The starting design was a 92-residue helical minibinder, and prediction found no reliable position for it on its target, a bacterial HEAT repeat domain-containing protein. All structures and binding outcomes described here were computed, not measured.

Target sequence: MTSNGFGNLNDWGVVLEKLDLLTQGGALDQWQEQLIRLLRFDQNWRLREAAIESLAFVKNPDLDLAREILLLIKRNDLYYDVRILAADAIEQLILKIIDNRQFDLDILQSFVREIIVEMEALLASPEPPKFHHALQNSVAGIRQAINRG

Starting binder: MEEKEKKKRLLEENREYLKRKMKNFEENLKEVFETADNSEEAKEFIRKHLKLFEELIPELFEDDEEYKKIIEEAKELAEEYLKKVDEKEEES

Structure prediction before any mutation:
Amino acid sequence: MTSNGFGNLNDWGVVLEKLDLLTQGGALDQWQEQLIRLLRFDQNWRLREAAIESLAFVKNPDLDLAREILLLIKRNDLYYDVRILAADAIEQLILKIIDNRQFDLDILQSFVREIIVEMEALLASPEPPKFHHALQNSVAGIRQAINRG
Amino acid sequence: MEEKEKKKRLLEENREYLKRKMKNFEENLKEVFETADNSEEAKEFIRKHLKLFEELIPELFEDDEEYKKIIEEAKELAEEYLKKVDEKEEES
């Protein structure tokens, strides 16, 4: 029995079952690098979407996880429903990062500024209304959260 | 759970996932047709997303006849929207 990850990602039924168990057990904080592995796995859309959906259950997200979600938002070779899901997810991750207060304020403000700049660049291009709206809401929520402090 | 029943459950879950993706594909084509300012960008979007639909999923649905039917529906829908984009441009 491997304890070091999700194993062979081509065995996607087993991967989904393990992800569900980790989510139910509240154990995802220790698995963020493995979640990134799922996010990067282009051969299976279902695994990537399941990984994005699981992010709501990560209690102490790190900056690398949020940066990986930004990369998905920027990918124009993904369906917009996935990119919208990612736009909603990054807001939630950043809100948790801010609320957890694990990072120096200067570091956090610089990181958040970088995220907002990248998302606003997408707002400046022609995008479908549903995706544009998701980006606007996410940016607004992030701005609100960082300014509270 | 018996392996045969587990395989049947996984196959049904894959079919439900595929139906959701087809619905999302259709919604995206409608939205692009209704909102795009540039007909060539709209056609590129349609072609790109049909190609993604055809290429990224097949190994998940190996030997599934319902998958083949849904792919043919997606192709027909993409062709219909490509024609609509051309017709809209000719009318303007």

Each round altered the parent, meaning the best design up to that point.

## Round 1: Lys6→Leu

Binding computed for Lys6→Leu was far tighter, and this variant became the parent. The binder now had a defined position, although Leu6, in its first helix, only grazed target Glu17. So light a contact does not explain so large a gain.

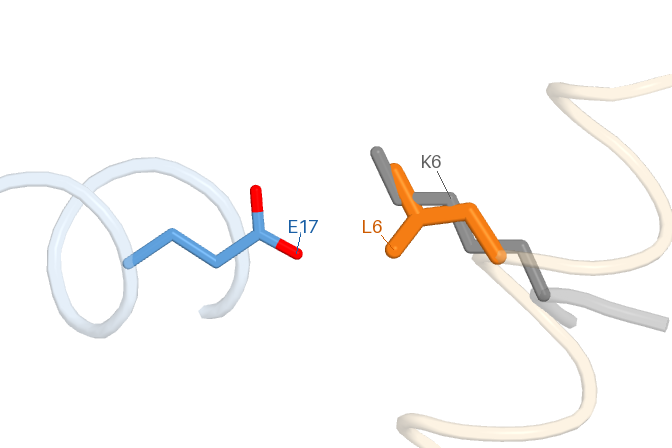
Lys6→Leu is shown with the old side chain in gray, the new one in orange and target Glu17 in blue. Throughout, dashed lines are the polar contacts of just the one model drawn; the text goes by what most predictions agree on, which may be fewer bonds.

## Round 2: Phe53→Val/Ile57→Val

Once the binder underwent Phe53→Val/Ile57→Val, the complex was predicted to form far less readily, so the parent stayed. Phe53, in the second helix, had rested on target Tyr79, and loop residue Ile57 on target Gln43 and Asn44. The variant could not be placed reliably. The smaller valines may have fallen short of those surfaces, but neither was tested alone.

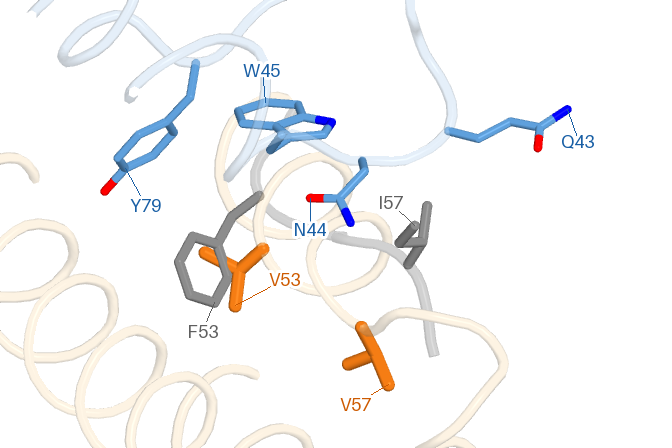
Phe53→Val/Ile57→Val is shown with target Gln43, Asn44, Trp45 and Tyr79.

## Round 3: Lys7→Glu

For the binder carrying Lys7→Glu, modelled association was about on par with the parent, which was retained. Neither residue at this first-helix position touched the target consistently, which may be why reversing the charge mattered little.

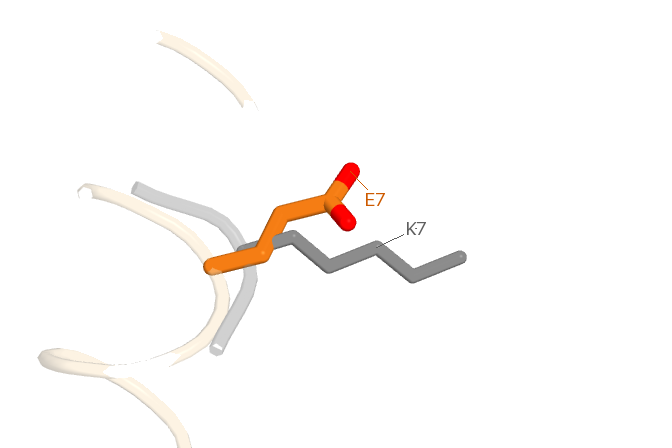
Lys7→Glu is shown with no target residue near enough to draw.

## Round 4: Glu31→Tyr/Leu52→Trp

With Glu31→Tyr/Leu52→Trp, the binder was expected to bind far less tightly, and both substitutions were dropped. Glu31, in the first helix, had touched target Lys130, while Leu52, in the second, lay against target Asp77 through Tyr80. No dependable binding position remained. Tryptophan may have crowded the leucine's site, though the tyrosine could also have been responsible.

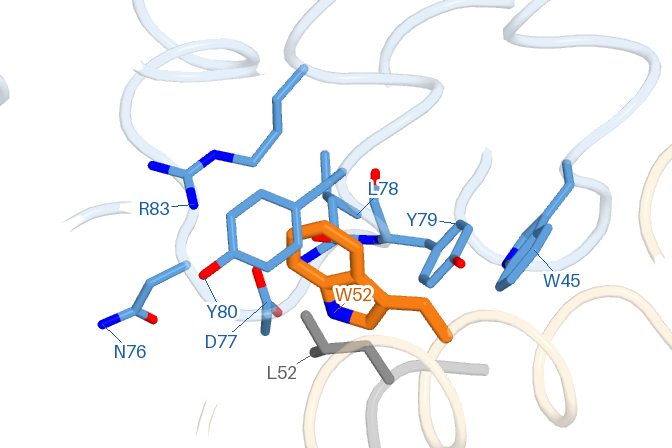
Leu52→Trp is shown with the variant overlaid on the parent's pose, near target Trp45, Asn76 through Tyr80, and Arg83.

## Round 5: Lys21→His

When Lys21→His was introduced, predicted binding declined, and the parent stayed. Lys21, in the first helix, had formed salt bridges with target Glu49 and Asp81. Histidine kept the contact with target Trp45 and hydrogen-bonded to Glu49, but lost both bridges. Being shorter and mostly neutral, it probably suited this acidic patch less well.

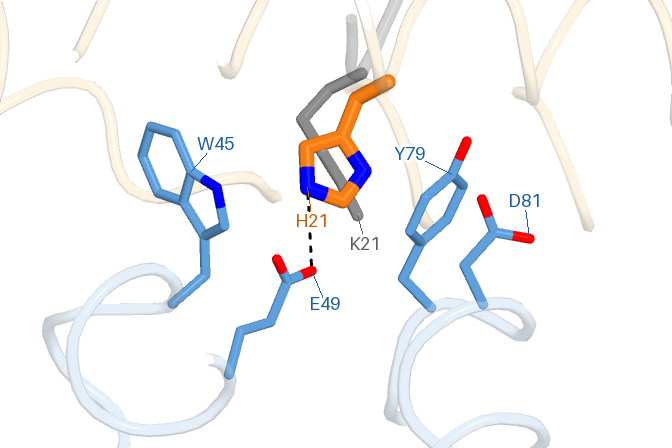
Lys21→His is shown with target Trp45, Glu49, Tyr79 and Asp81.

## Round 6: Glu31→Trp/Leu60→Asp

Binding computed for Glu31→Trp/Leu60→Asp was tighter, and both substitutions were carried forward. Where Glu31 had touched target Lys130, Trp31 covered target Pro126, Glu127, Pro128 and Pro129; proline rings generally pair well with aromatic faces. In a binder loop, Asp60 replaced leucine's packing against target Trp12 with a hydrogen bond to it. The whole binder also shifted, and neither substitution can take the credit alone.

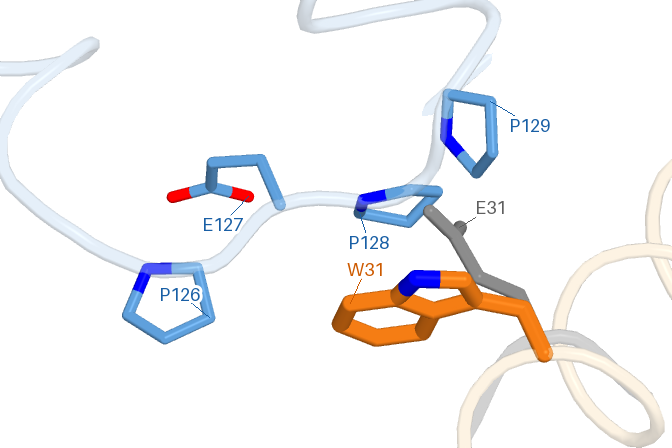
Glu31→Trp is shown beside target Pro126 through Pro129, with the old binder overlaid on the new pose.

## Round 7: Asn24→Lys

After Asn24→Lys, the complex was predicted to form far less readily, so asparagine stayed. From the first helix, Asn24 had hydrogen-bonded to target Asp81 and Lys130, and without it the binder's placement became uncertain. An amide can both donate and accept hydrogen bonds, whereas the longer lysine only donates and may have repelled Lys130.

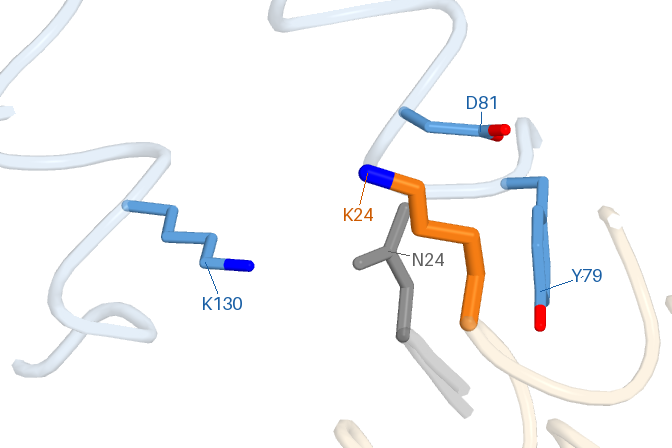
Asn24→Lys is shown with target Tyr79, Asp81 and Lys130.

## Round 8: Glu13→Leu

For the binder carrying Glu13→Leu, modelled association was strongly disfavored, and the parent was kept. Glu13, in the first helix, had made a salt bridge with target Arg46, which the uncharged leucine merely brushed. Neighboring binder Asn14 also lost contact with target Trp45.

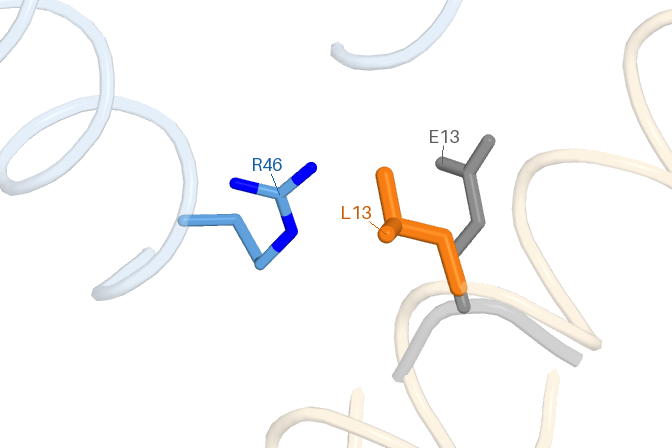
Glu13→Leu is shown beside target Arg46.

## Round 9: Glu13→Phe

With Glu13→Phe, the binder was expected to bind far less tightly, so glutamate remained. Aromatic rings can stack on arginine, but this one scarcely reached target Arg46, and binder Asn14 again parted from target Trp45. Two different hydrophobic residues had fared alike, suggesting that the charge pairing mattered.

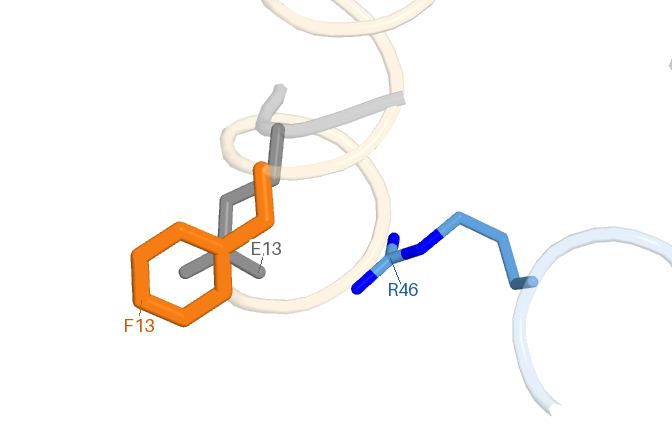
Glu13→Phe is shown beside target Arg46.

## Round 10: Phe45→Val

When Phe45→Val was introduced, predicted binding declined sharply, and the substitution was discarded. Phe45, in the second helix, had leaned against target Tyr80, whereas the variant found no settled position. Valine probably could not span that gap, and its branched side chain is also less suited to a helix.

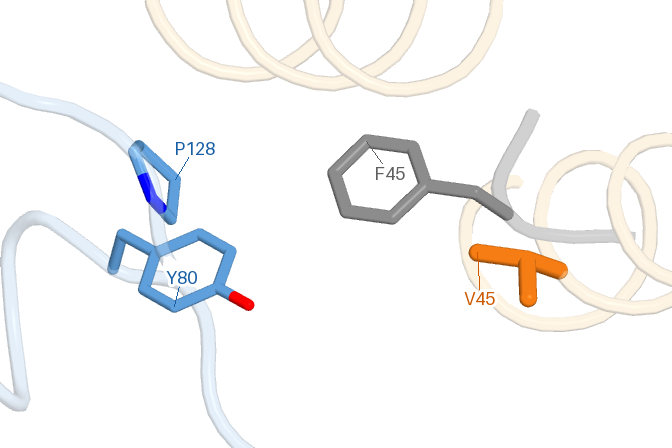
Phe45→Val is shown with target Tyr80 and Pro128.

## Round 11: Trp31→Phe

Binding computed for Trp31→Phe was far weaker, so tryptophan stayed. Its two fused rings had stretched across target Pro126 through Pro129. With a single ring there, the binder could not be positioned with confidence, suggesting that aromatic character alone was insufficient.

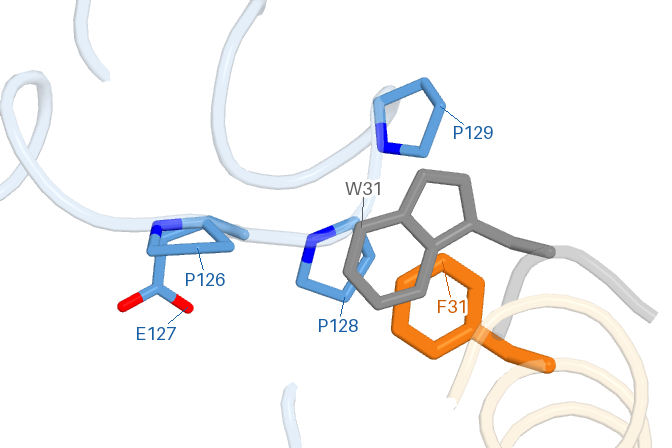
Trp31→Phe is shown with target Pro126, Glu127, Pro128 and Pro129.

## Round 12: Leu10→Tyr

Once the binder underwent Leu10→Tyr, the complex was predicted to form more readily, and this variant became the parent. Leu10, in the first helix, had touched only target Trp12. Tyrosine kept that contact, reached target Gly13 and Leu16, and hydrogen-bonded to target Glu17. A ring tipped with a hydroxyl plausibly suited this nonpolar patch with an acidic edge. Binder Glu3 also gained a hydrogen bond to the backbone of target Trp12, though it came close to the like charge of target Asp11.

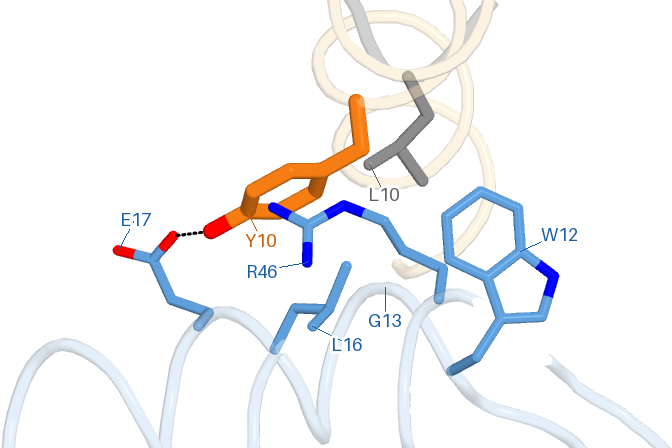
Leu10→Tyr is shown with target Trp12, Gly13, Leu16, Glu17 and Arg46.

## Round 13: Leu56→Phe

For the binder carrying Leu56→Phe, modelled association was strongly disfavored, and leucine was retained. Both residues at this second-helix position touched target Trp45 and hydrogen-bonded to it through their own backbone. Phenylalanine, however, lost contact with target Tyr79, and binder Lys21 came away from target Asp81. The rigid ring perhaps fitted this space poorly.

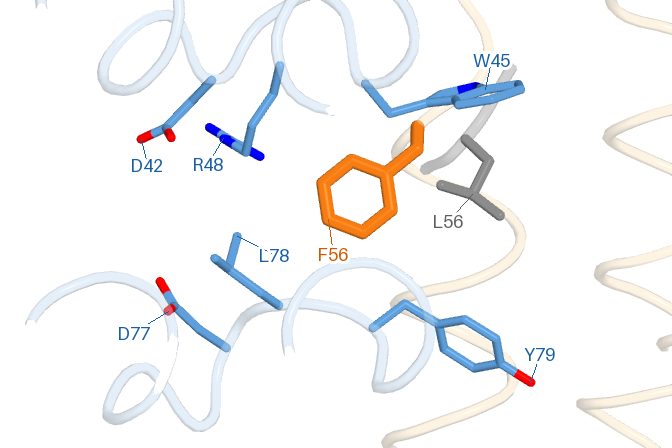
Leu56→Phe is shown with target Asp42, Trp45, Arg48 and Asp77 through Tyr79.

## Round 14: Lys21→His

With Lys21→His, now made in the newer parent, the binder was again expected to bind less tightly, and lysine stayed. Histidine preserved the packing and formed hydrogen bonds to target Glu49, Asp81 and Tyr79, the last through its own backbone. Yet the salt bridge to Glu49 disappeared, and binder Tyr10 lost contact with target Trp12. As in round 5, hydrogen bonding apparently did not make up for the charge.

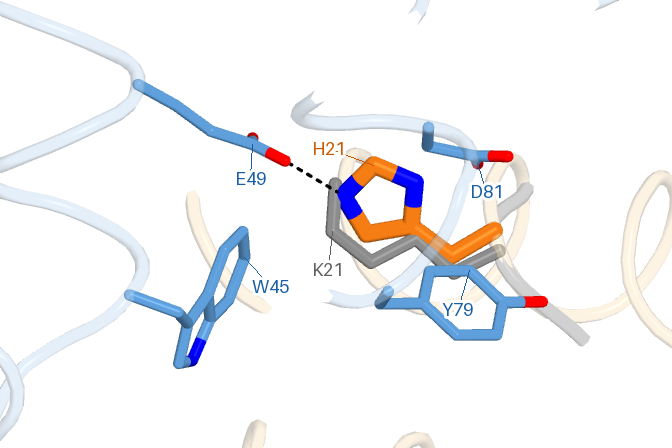
Lys21→His is shown among target Trp45, Glu49, Tyr79 and Asp81.

## Round 15: Leu6→Val/Lys48→Arg

When Leu6→Val/Lys48→Arg was introduced, predicted binding fell steeply, and neither substitution was kept. Leu6 by now lay against target Gly13, Val14 and Glu17, of which valine reached only Gly13. In the second helix, Lys48 had hydrogen-bonded to the backbone of target Asn76, but arginine made no lasting contact. Binder Glu3 and Lys7 also lost hydrogen bonds to the target's backbone. Either substitution, or both, could have caused the decline.

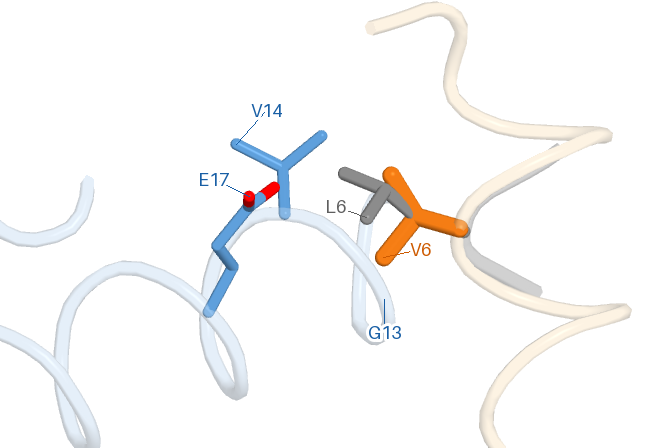
Leu6→Val is shown with target Gly13, Val14 and Glu17.

## Round 16: Trp31→Tyr

Binding computed for Trp31→Tyr was far weaker, and the parent stood. Like phenylalanine, tyrosine left the binder without a reliable position. Its hydroxyl apparently could not replace the broad surface that tryptophan laid over target Pro126 through Pro129.

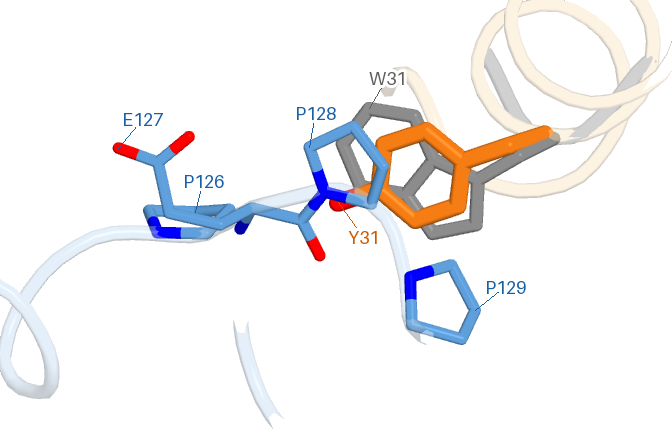
Trp31→Tyr is shown beside target Pro126 through Pro129, with the variant overlaid on the parent's pose.

## The best design and what the predictions favor

The best design came from round 12 and carried Lys6→Leu/Leu10→Tyr/Glu31→Trp/Leu60→Asp. It was predicted to bind far better than the starting design, through a confidently modelled interface.

Final binder: MEEKELKKRYLEENREYLKRKMKNFEENLKWVFETADNSEEAKEFIRKHLKLFEELIPEDFEDDEEYKKIIEEAKELAEEYLKKVDEKEEES

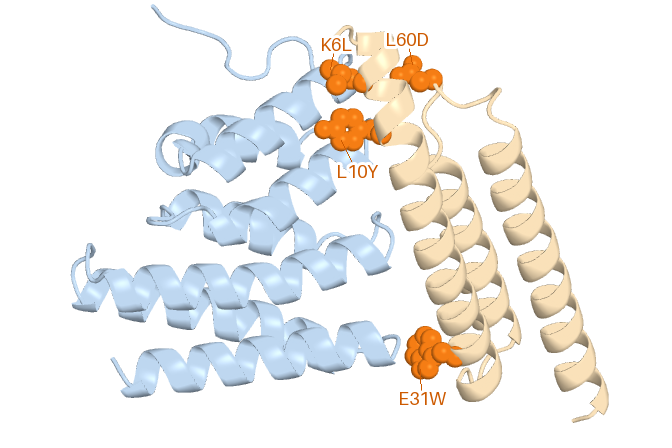
The final complex is shown with the target in pale blue, the binder in pale orange and the side chains changed from the start as orange spheres.

Along the binder's first helix, the predictions favor leucine at position 6 and tyrosine at 10 against the target's Trp12 to Glu17 stretch, and tryptophan at 31 over its prolines. Between these, they favor matched polar groups: a negative charge at 13 for target Arg46, a positive charge at 21 for target Glu49, and an amide at 24 for target Asp81 and Lys130. On the second helix, they favor keeping Phe45 against target Tyr80 and Leu56 against target Trp45 and Tyr79. Binder Lys48, Leu52 and Asp60 also contact the target, but these positions were changed only in pairs, so their individual worth is less certain.

The predictions argue against giving up the salt bridges, placing lysine at 24, shrinking the aromatic residues at 31 or 45, or swapping the leucine at 56 for a bulkier ring.